# Editing a minibinder against bacterial L-rhamnose mutarotase

Target, L-rhamnose mutarotase: MTRVCFTLQVDPAKLDAYREAHAAVWPEMLRALADTGWHDYRLFLRPDGLLVGILETEDFAAAQEAMARTEVNARWQAAMAGFFPSLGEARPDQGMVVLDQVFHLEEQLG

Starting binder: SRAERLRRRIRTTENTIRAIEIQLKGTKKYLGKAQAKLAAVGDEPSEERRKLEEQIAHLQSNLSILRAQYKLRKRRLARLRAALREALQ

In silico complex, binder last:
């Protein structure tokens, strides 16, 4: 398992709608995430629209590729596109910025 | 063992590089599309031109960050591989 952190930028005018869309994510989307290796996956939203995603996965590239093959992800990304106007035509799952982990307490504790 | 710890770090670093490559490919593709749209819109100020300029600036910033992360991880990978070779002597 590896910890992954990424960012996206949500339209600040649509934060409440974004929160509502994630209050009850489609059951098919939840299953696809679980089945493609997205574990302990959480999204955090700053009031200016900065979205921070954090998850555990065995292989993030493989997890992304597997999700990209699902029909439900294509529908979900299309439904979410209006929240990310700074990406233009780019799908949110292809416009992430992956961050570098600079500290892990338990790794240093031994 | 030290060799096993190095092998795990190498695998993790390799997997992260592949993830960054996916995001680089997507970002480059959509930056090119946005740039082509801007060229087609013309030079007069408009809301559509302004939105495309903002999209291009955002995608260019993402690309710069991803390229920096890619280079960092490639250097880390090289160091880890050298360390593994040394540990196996």

All structures and outcomes here are computational predictions, plausible but untested by experiment.

## 1. H58N and L66F

The edits H58N and L66F are predicted to impair binding severely. Binder His58 hydrogen-bonds to target Ser86, while Leu66 grazes target Met96, Val97 and Val98. The variant cannot be placed reliably, perhaps because asparagine is too short or phenylalanine too bulky. The starting binder remains the parent sequence.

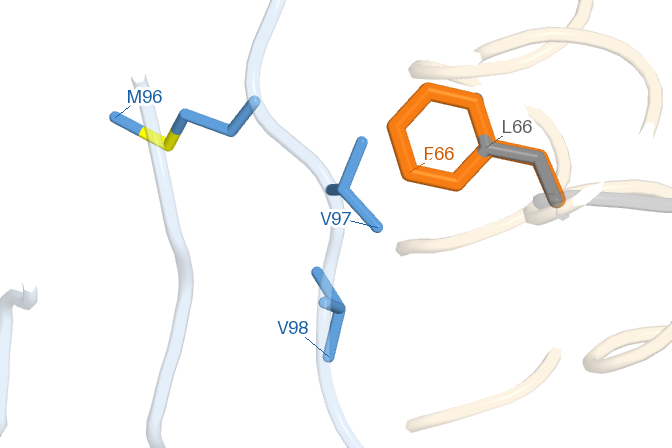
L66F overlaid on the parent pose, with the old side chain gray, the new orange, and target Met96, Val97 and Val98 blue. In every panel, a dashed line is a polar contact in that particular model; the text counts only contacts that most of the models share.

## 2. T12N and I22L

With T12N and I22L, computed binding goes up. Like their predecessors on the first helix, Asn12 rests against target Thr2 and Leu22 against target Ala61 and Glu65. Binder Gln23 loses some hydrogen bonds, so the contacts leave the gain unexplained. Both edits enter the parent sequence.

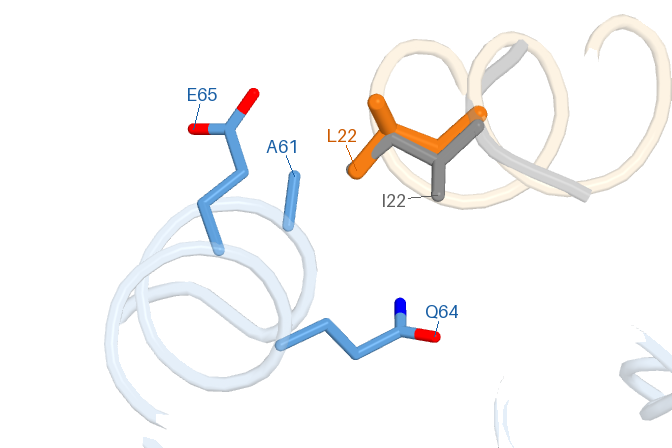
I22L beside target Ala61, Gln64 and Glu65.

## 3. Y30F and L59V

The Y30F and L59V variant underperforms in silico and is dropped. Lacking tyrosine's hydroxyl, Phe30 forfeits a hydrogen bond to target Gln94 and leaves Glu89, lying against Leu87 and Ala90. The shorter Val59 loses light contact with target Ser86 and Leu87. Either loss could matter.

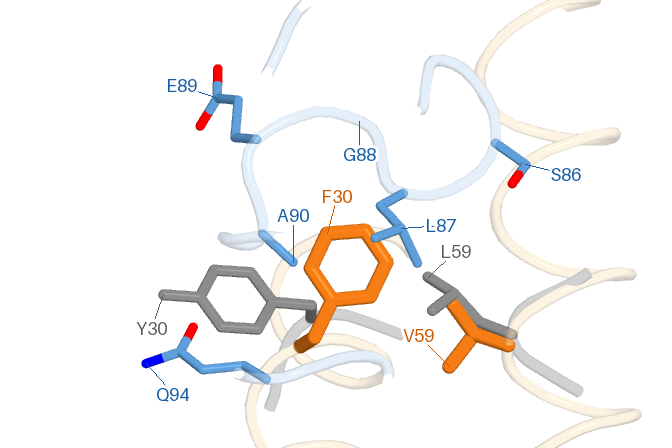
Y30F and L59V near target Leu87, Ala90 and Gln94.

## 4. R9K and Y30Q

After R9K and Y30Q, computed binding goes down sharply, and neither is kept. Lys9 preserves the salt bridge to target Glu107. Gln30 hydrogen-bonds to the backbone of target Ala90 but abandons Glu89 and Gln94, suggesting that it cannot replace the ring's broad packing surface.

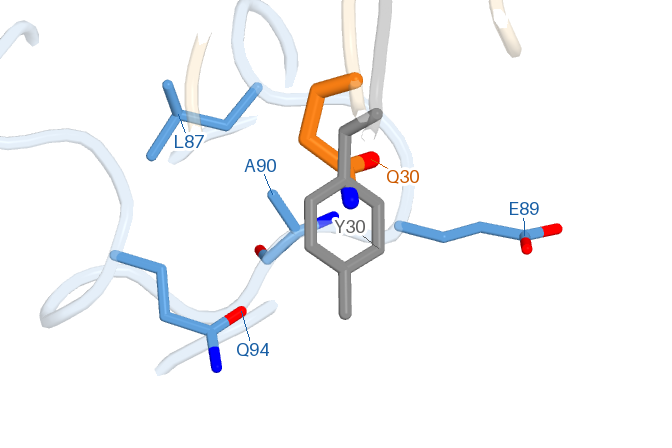
Y30Q with target Glu89, Ala90 and Gln94.

## 5. R81Q and Q89S

R81Q and Q89S leave computed binding essentially unchanged. Both lie toward the binder's C-terminus, without persistent target contact before or after, which probably explains the tolerance. The parent sequence stands.

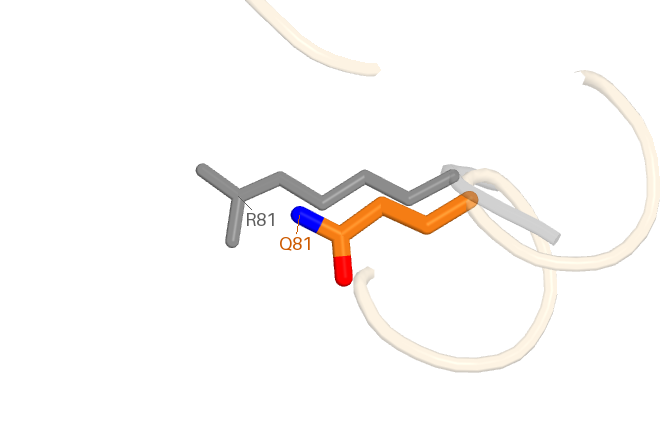
R81Q, with no target residue nearby.

## 6. Q55R and R73T

Together, Q55R and R73T are predicted to impair binding greatly and are discarded. On the second helix, Arg73 forms a salt bridge with target Asp100 and a hydrogen bond to the Leu99 backbone; short, neutral threonine merely brushes Asp100. Arg55 also trades target Ser86 for Leu87, which may contribute.

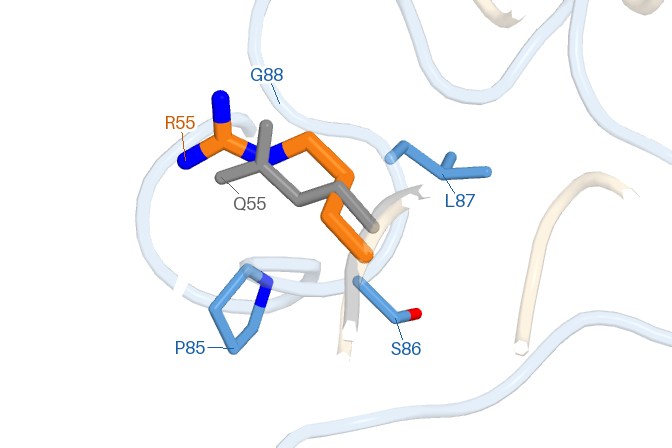
Q55R beside target Ser86, Leu87 and Gly88.

## 7. Y30F, N62V and L66F

Carrying Y30F, N62V and L66F, the binder underperforms badly in silico, with no dependable binding mode. The new side chains cannot reproduce the hydrogen bonds from Tyr30 to target Gln94 and from Asn62 to the target's Gly95 backbone, a plausible cause. No edit is retained.

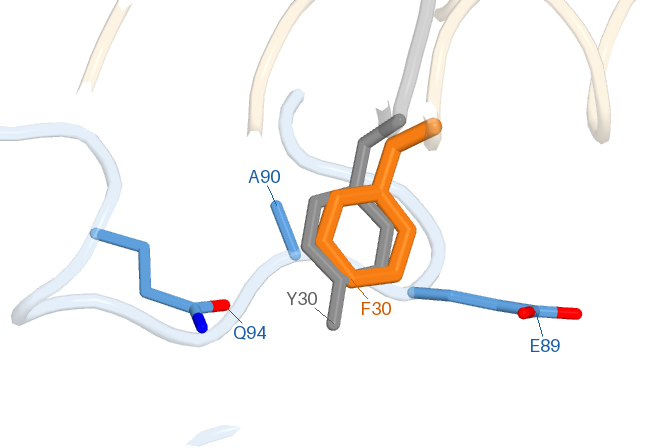
Y30F near target Glu89, Ala90 and Gln94.

## 8. Q55M, R73P and R76K

This round introduces Q55M, R73P and R76K, and computed binding goes down. Met55 exchanges target Ser86 for Leu87. Pro73 loses arginine's bonds to target Leu99 and Asp100 and may distort the helix. Lys76 keeps its bridge to target Asp100 and adds a hydrogen bond to the Gln101 backbone, perhaps compensating partly. The parent sequence stays.

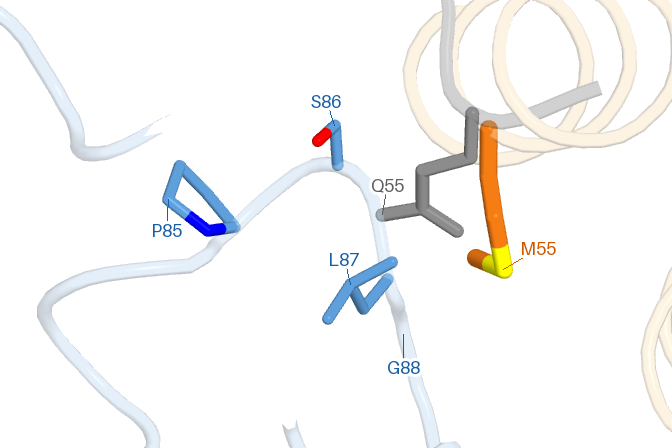
Q55M against target Ser86, Leu87 and Gly88.

## 9. G26A and A34S

G26A and A34S are predicted to improve binding greatly, and both are adopted. Where glycine made no lasting contact, Ala26 meets target Gln94, and binder Leu59 now settles against target Leu87. Position 34 stays out of contact. Alanine's methyl group probably fills a gap and steadies the helix, although neither edit is tested alone.

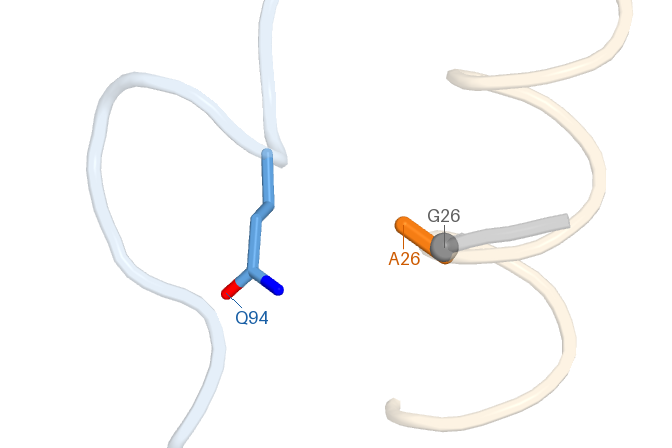
G26A beside target Gln94.

## 10. N15F and K37Y

With N15F and K37Y, computed binding falls steeply, so both are rejected. Asn15 hydrogen-bonds to the backbone of target Glu58, and Lys37 pairs with target Glu89. The variant's placement is uncertain, but aromatic rings seem poor substitutes at these acidic sites.

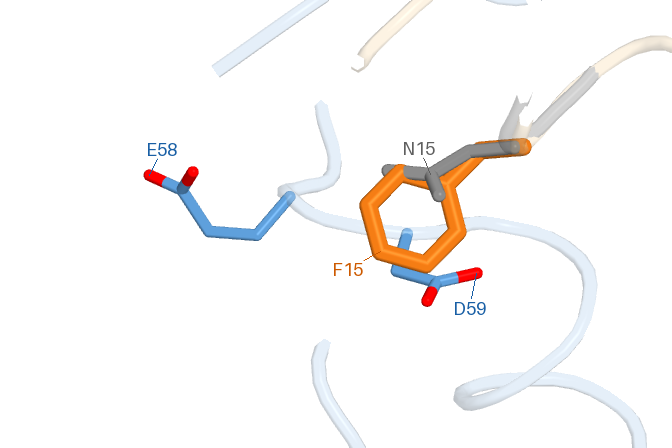
N15F overlaid on the parent pose near target Glu58 and Asp59.

## 11. L22F, A26L and H58R

The combination of L22F, A26L and H58R strongly underperforms in silico and is set aside. Each edit enlarges an interface residue: Leu22 faces target Ala61 and Glu65, Ala26 target Gln94, and His58 target Ser86. Crowding is plausible, though no trustworthy complex emerges to show it.

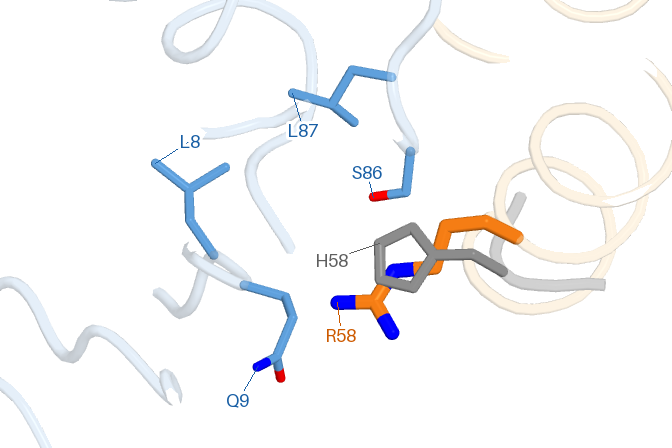
H58R near target Gln9, Ser86 and Leu87.

## 12. T16I, I65L and L72I

The T16I, I65L and L72I variant outperforms in silico and becomes the parent sequence. Position 16 shifts its light contact from target Val98 to Val4 and Phe60, Leu65 retains target Val97, and Ile72 loosens from target Asp100. The benefit may be indirect: binder Ile20 now meets target Val98, while Gln23 regains packing against target Gln94 and its hydrogen bond to the Gly95 backbone.

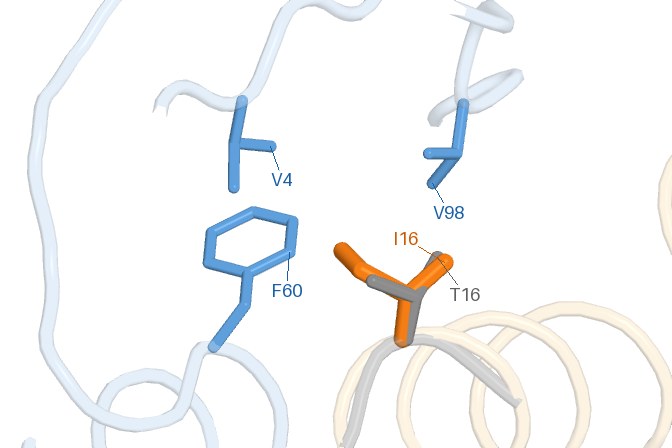
T16I among target Val4, Phe60 and Val98.

## 13. I16T, R73N and A87V

I16T, R73N and A87V are predicted to impair binding heavily and are not kept. No clear docking results. Threonine reduces hydrophobicity near target Val4 and Phe60, and neutral Asn73 cannot form arginine's salt bridge to target Asp100. Both are likelier causes than the edit at binder Ala87, outside the interface.

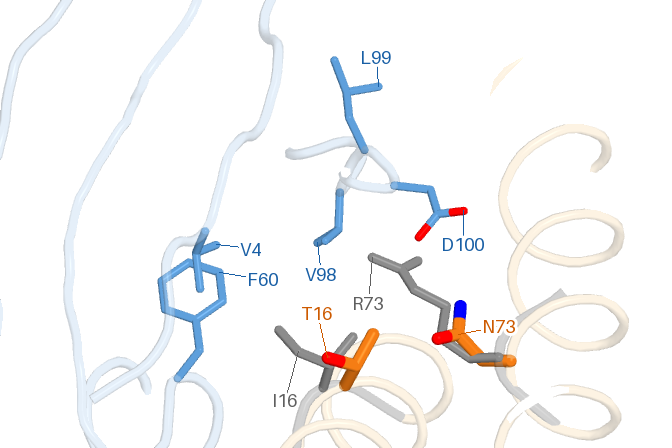
R73N and I16T overlaid on the parent pose, with target Val4, Phe60 and Asp100.

## 14. K37T, L66D and R73H

Under K37T, L66D and R73H, computed binding drops markedly, leaving the complex unresolved. Lys37 and Arg73 supplied positive partners for target Glu89 and Asp100, while Asp66 would bring charge beside hydrophobic target Met96, Val97 and Val98. Each could be costly, and all are discarded.

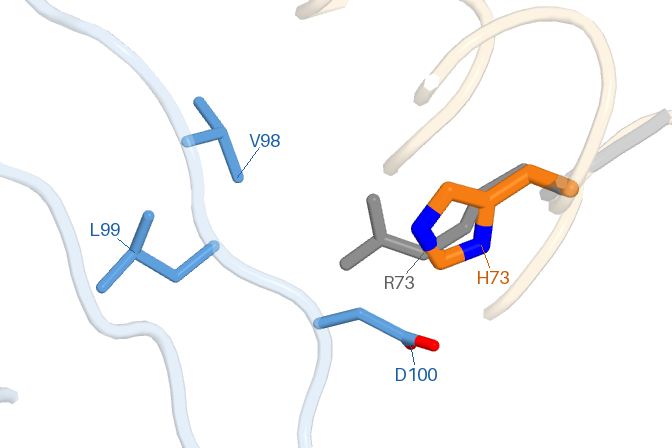
R73H overlaid on the parent pose beside target Leu99 and Asp100.

## 15. Q23K and I72R

A binder with Q23K and I72R underperforms severely in silico, lacks a credible pose and is rejected. Gln23 hydrogen-bonds to target Gln64 and the backbones of Asp93, Gly95 and Met96, whereas Ile72 only skims target Asp100. An amide both donates and accepts hydrogen bonds; lysine only donates, probably disrupting this network.

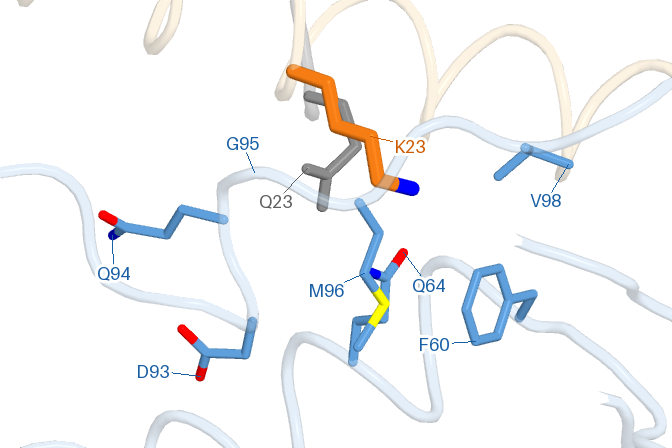
Q23K amid target Gln64, Asp93, Gly95 and Met96.

## 16. I16T, R73N and R81K

I16T, R73N and R81K send computed binding far down, and the parent sequence stands. As in round 13, the binder cannot be positioned with confidence. The repetition implicates the shared edits, near target Phe60 and Asp100 respectively, without separating them.

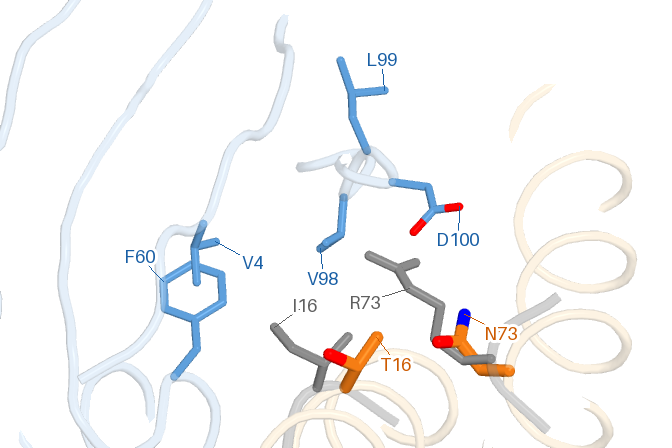
R73N and I16T superimposed on the parent pose near target Phe60, Leu99 and Asp100.

## 17. R9Y, I20W and H58P

R9Y, I20W and H58P are predicted to impair binding greatly and are dropped. Trp20 adds a hydrogen bond to the backbone of target Val98, but Tyr9 loses the bridge to target Glu107 and Pro58 the bond to target Ser86. The binder shifts, possibly through tryptophan's bulk or proline's helix disruption, and its Gln23 no longer hydrogen-bonds to target Gln64.

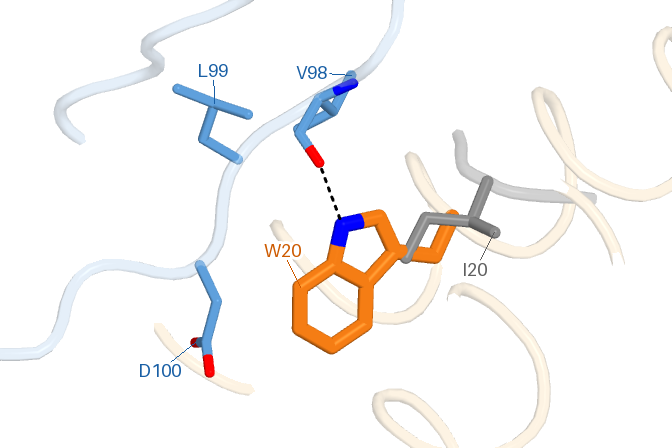
I20W beside target Val98, Leu99 and Asp100.

## 18. H58L, N62M and L66F

With H58L, N62M and L66F, computed binding goes down drastically, and none is adopted. Nonpolar replacements for His58 and Asn62 would forfeit hydrogen bonds to target Ser86 and Gly95. Phe66 may also crowd target Val97: every variant containing it lacks a reliable pose, though it never appears alone.

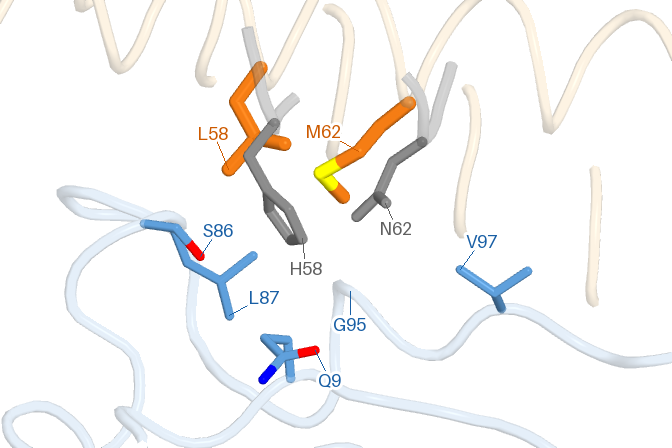
H58L and N62M near target Ser86, Gly95 and Val97.

## What the predictions favor

The best design comes from round 12 and far outperforms the starting binder in silico, with a confidently modelled interface. It carries T12N, T16I, I22L, G26A, A34S, I65L and L72I.

Final binder: SRAERLRRRIRNTENIIRAIELQLKATKKYLGKSQAKLAAVGDEPSEERRKLEEQIAHLQSNLSLLRAQYKIRKRRLARLRAALREALQ

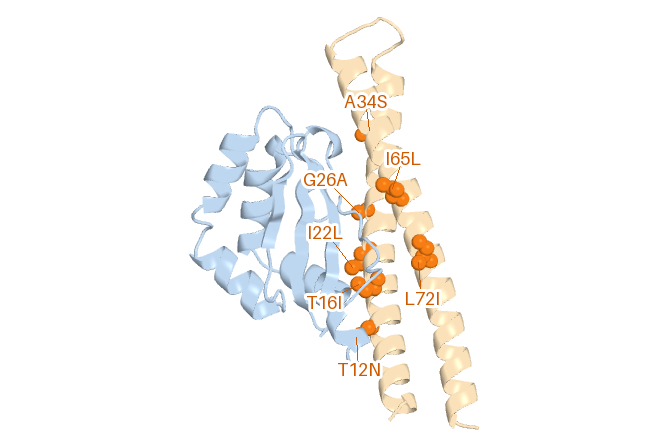
The final complex, with the target pale blue, the binder pale orange and changed side chains as orange spheres.

The predictions favor a polar center, with binder Gln23 and Asn62 hydrogen-bonding to the target backbone around Gly95, flanked by Asn15 at target Glu58 and His58 at target Ser86. Positive side chains suit the surrounding acids: binder Arg73 and Arg76 pair with target Asp100, Lys33 and Lys37 with Glu89, Arg18 with Asp59, and Arg9 with Glu107.

For packing, they favor small alanines at binder positions 19 and 26, tyrosine at 30, and medium aliphatic residues at 20, 22, 59 and 65. They disfavor replacing Arg73 or the hydrogen-bonding residues, adding bulky rings or helical prolines at the interface, and placing an acid at 66. Because edits always come in groups, these preferences for individual positions remain inferences.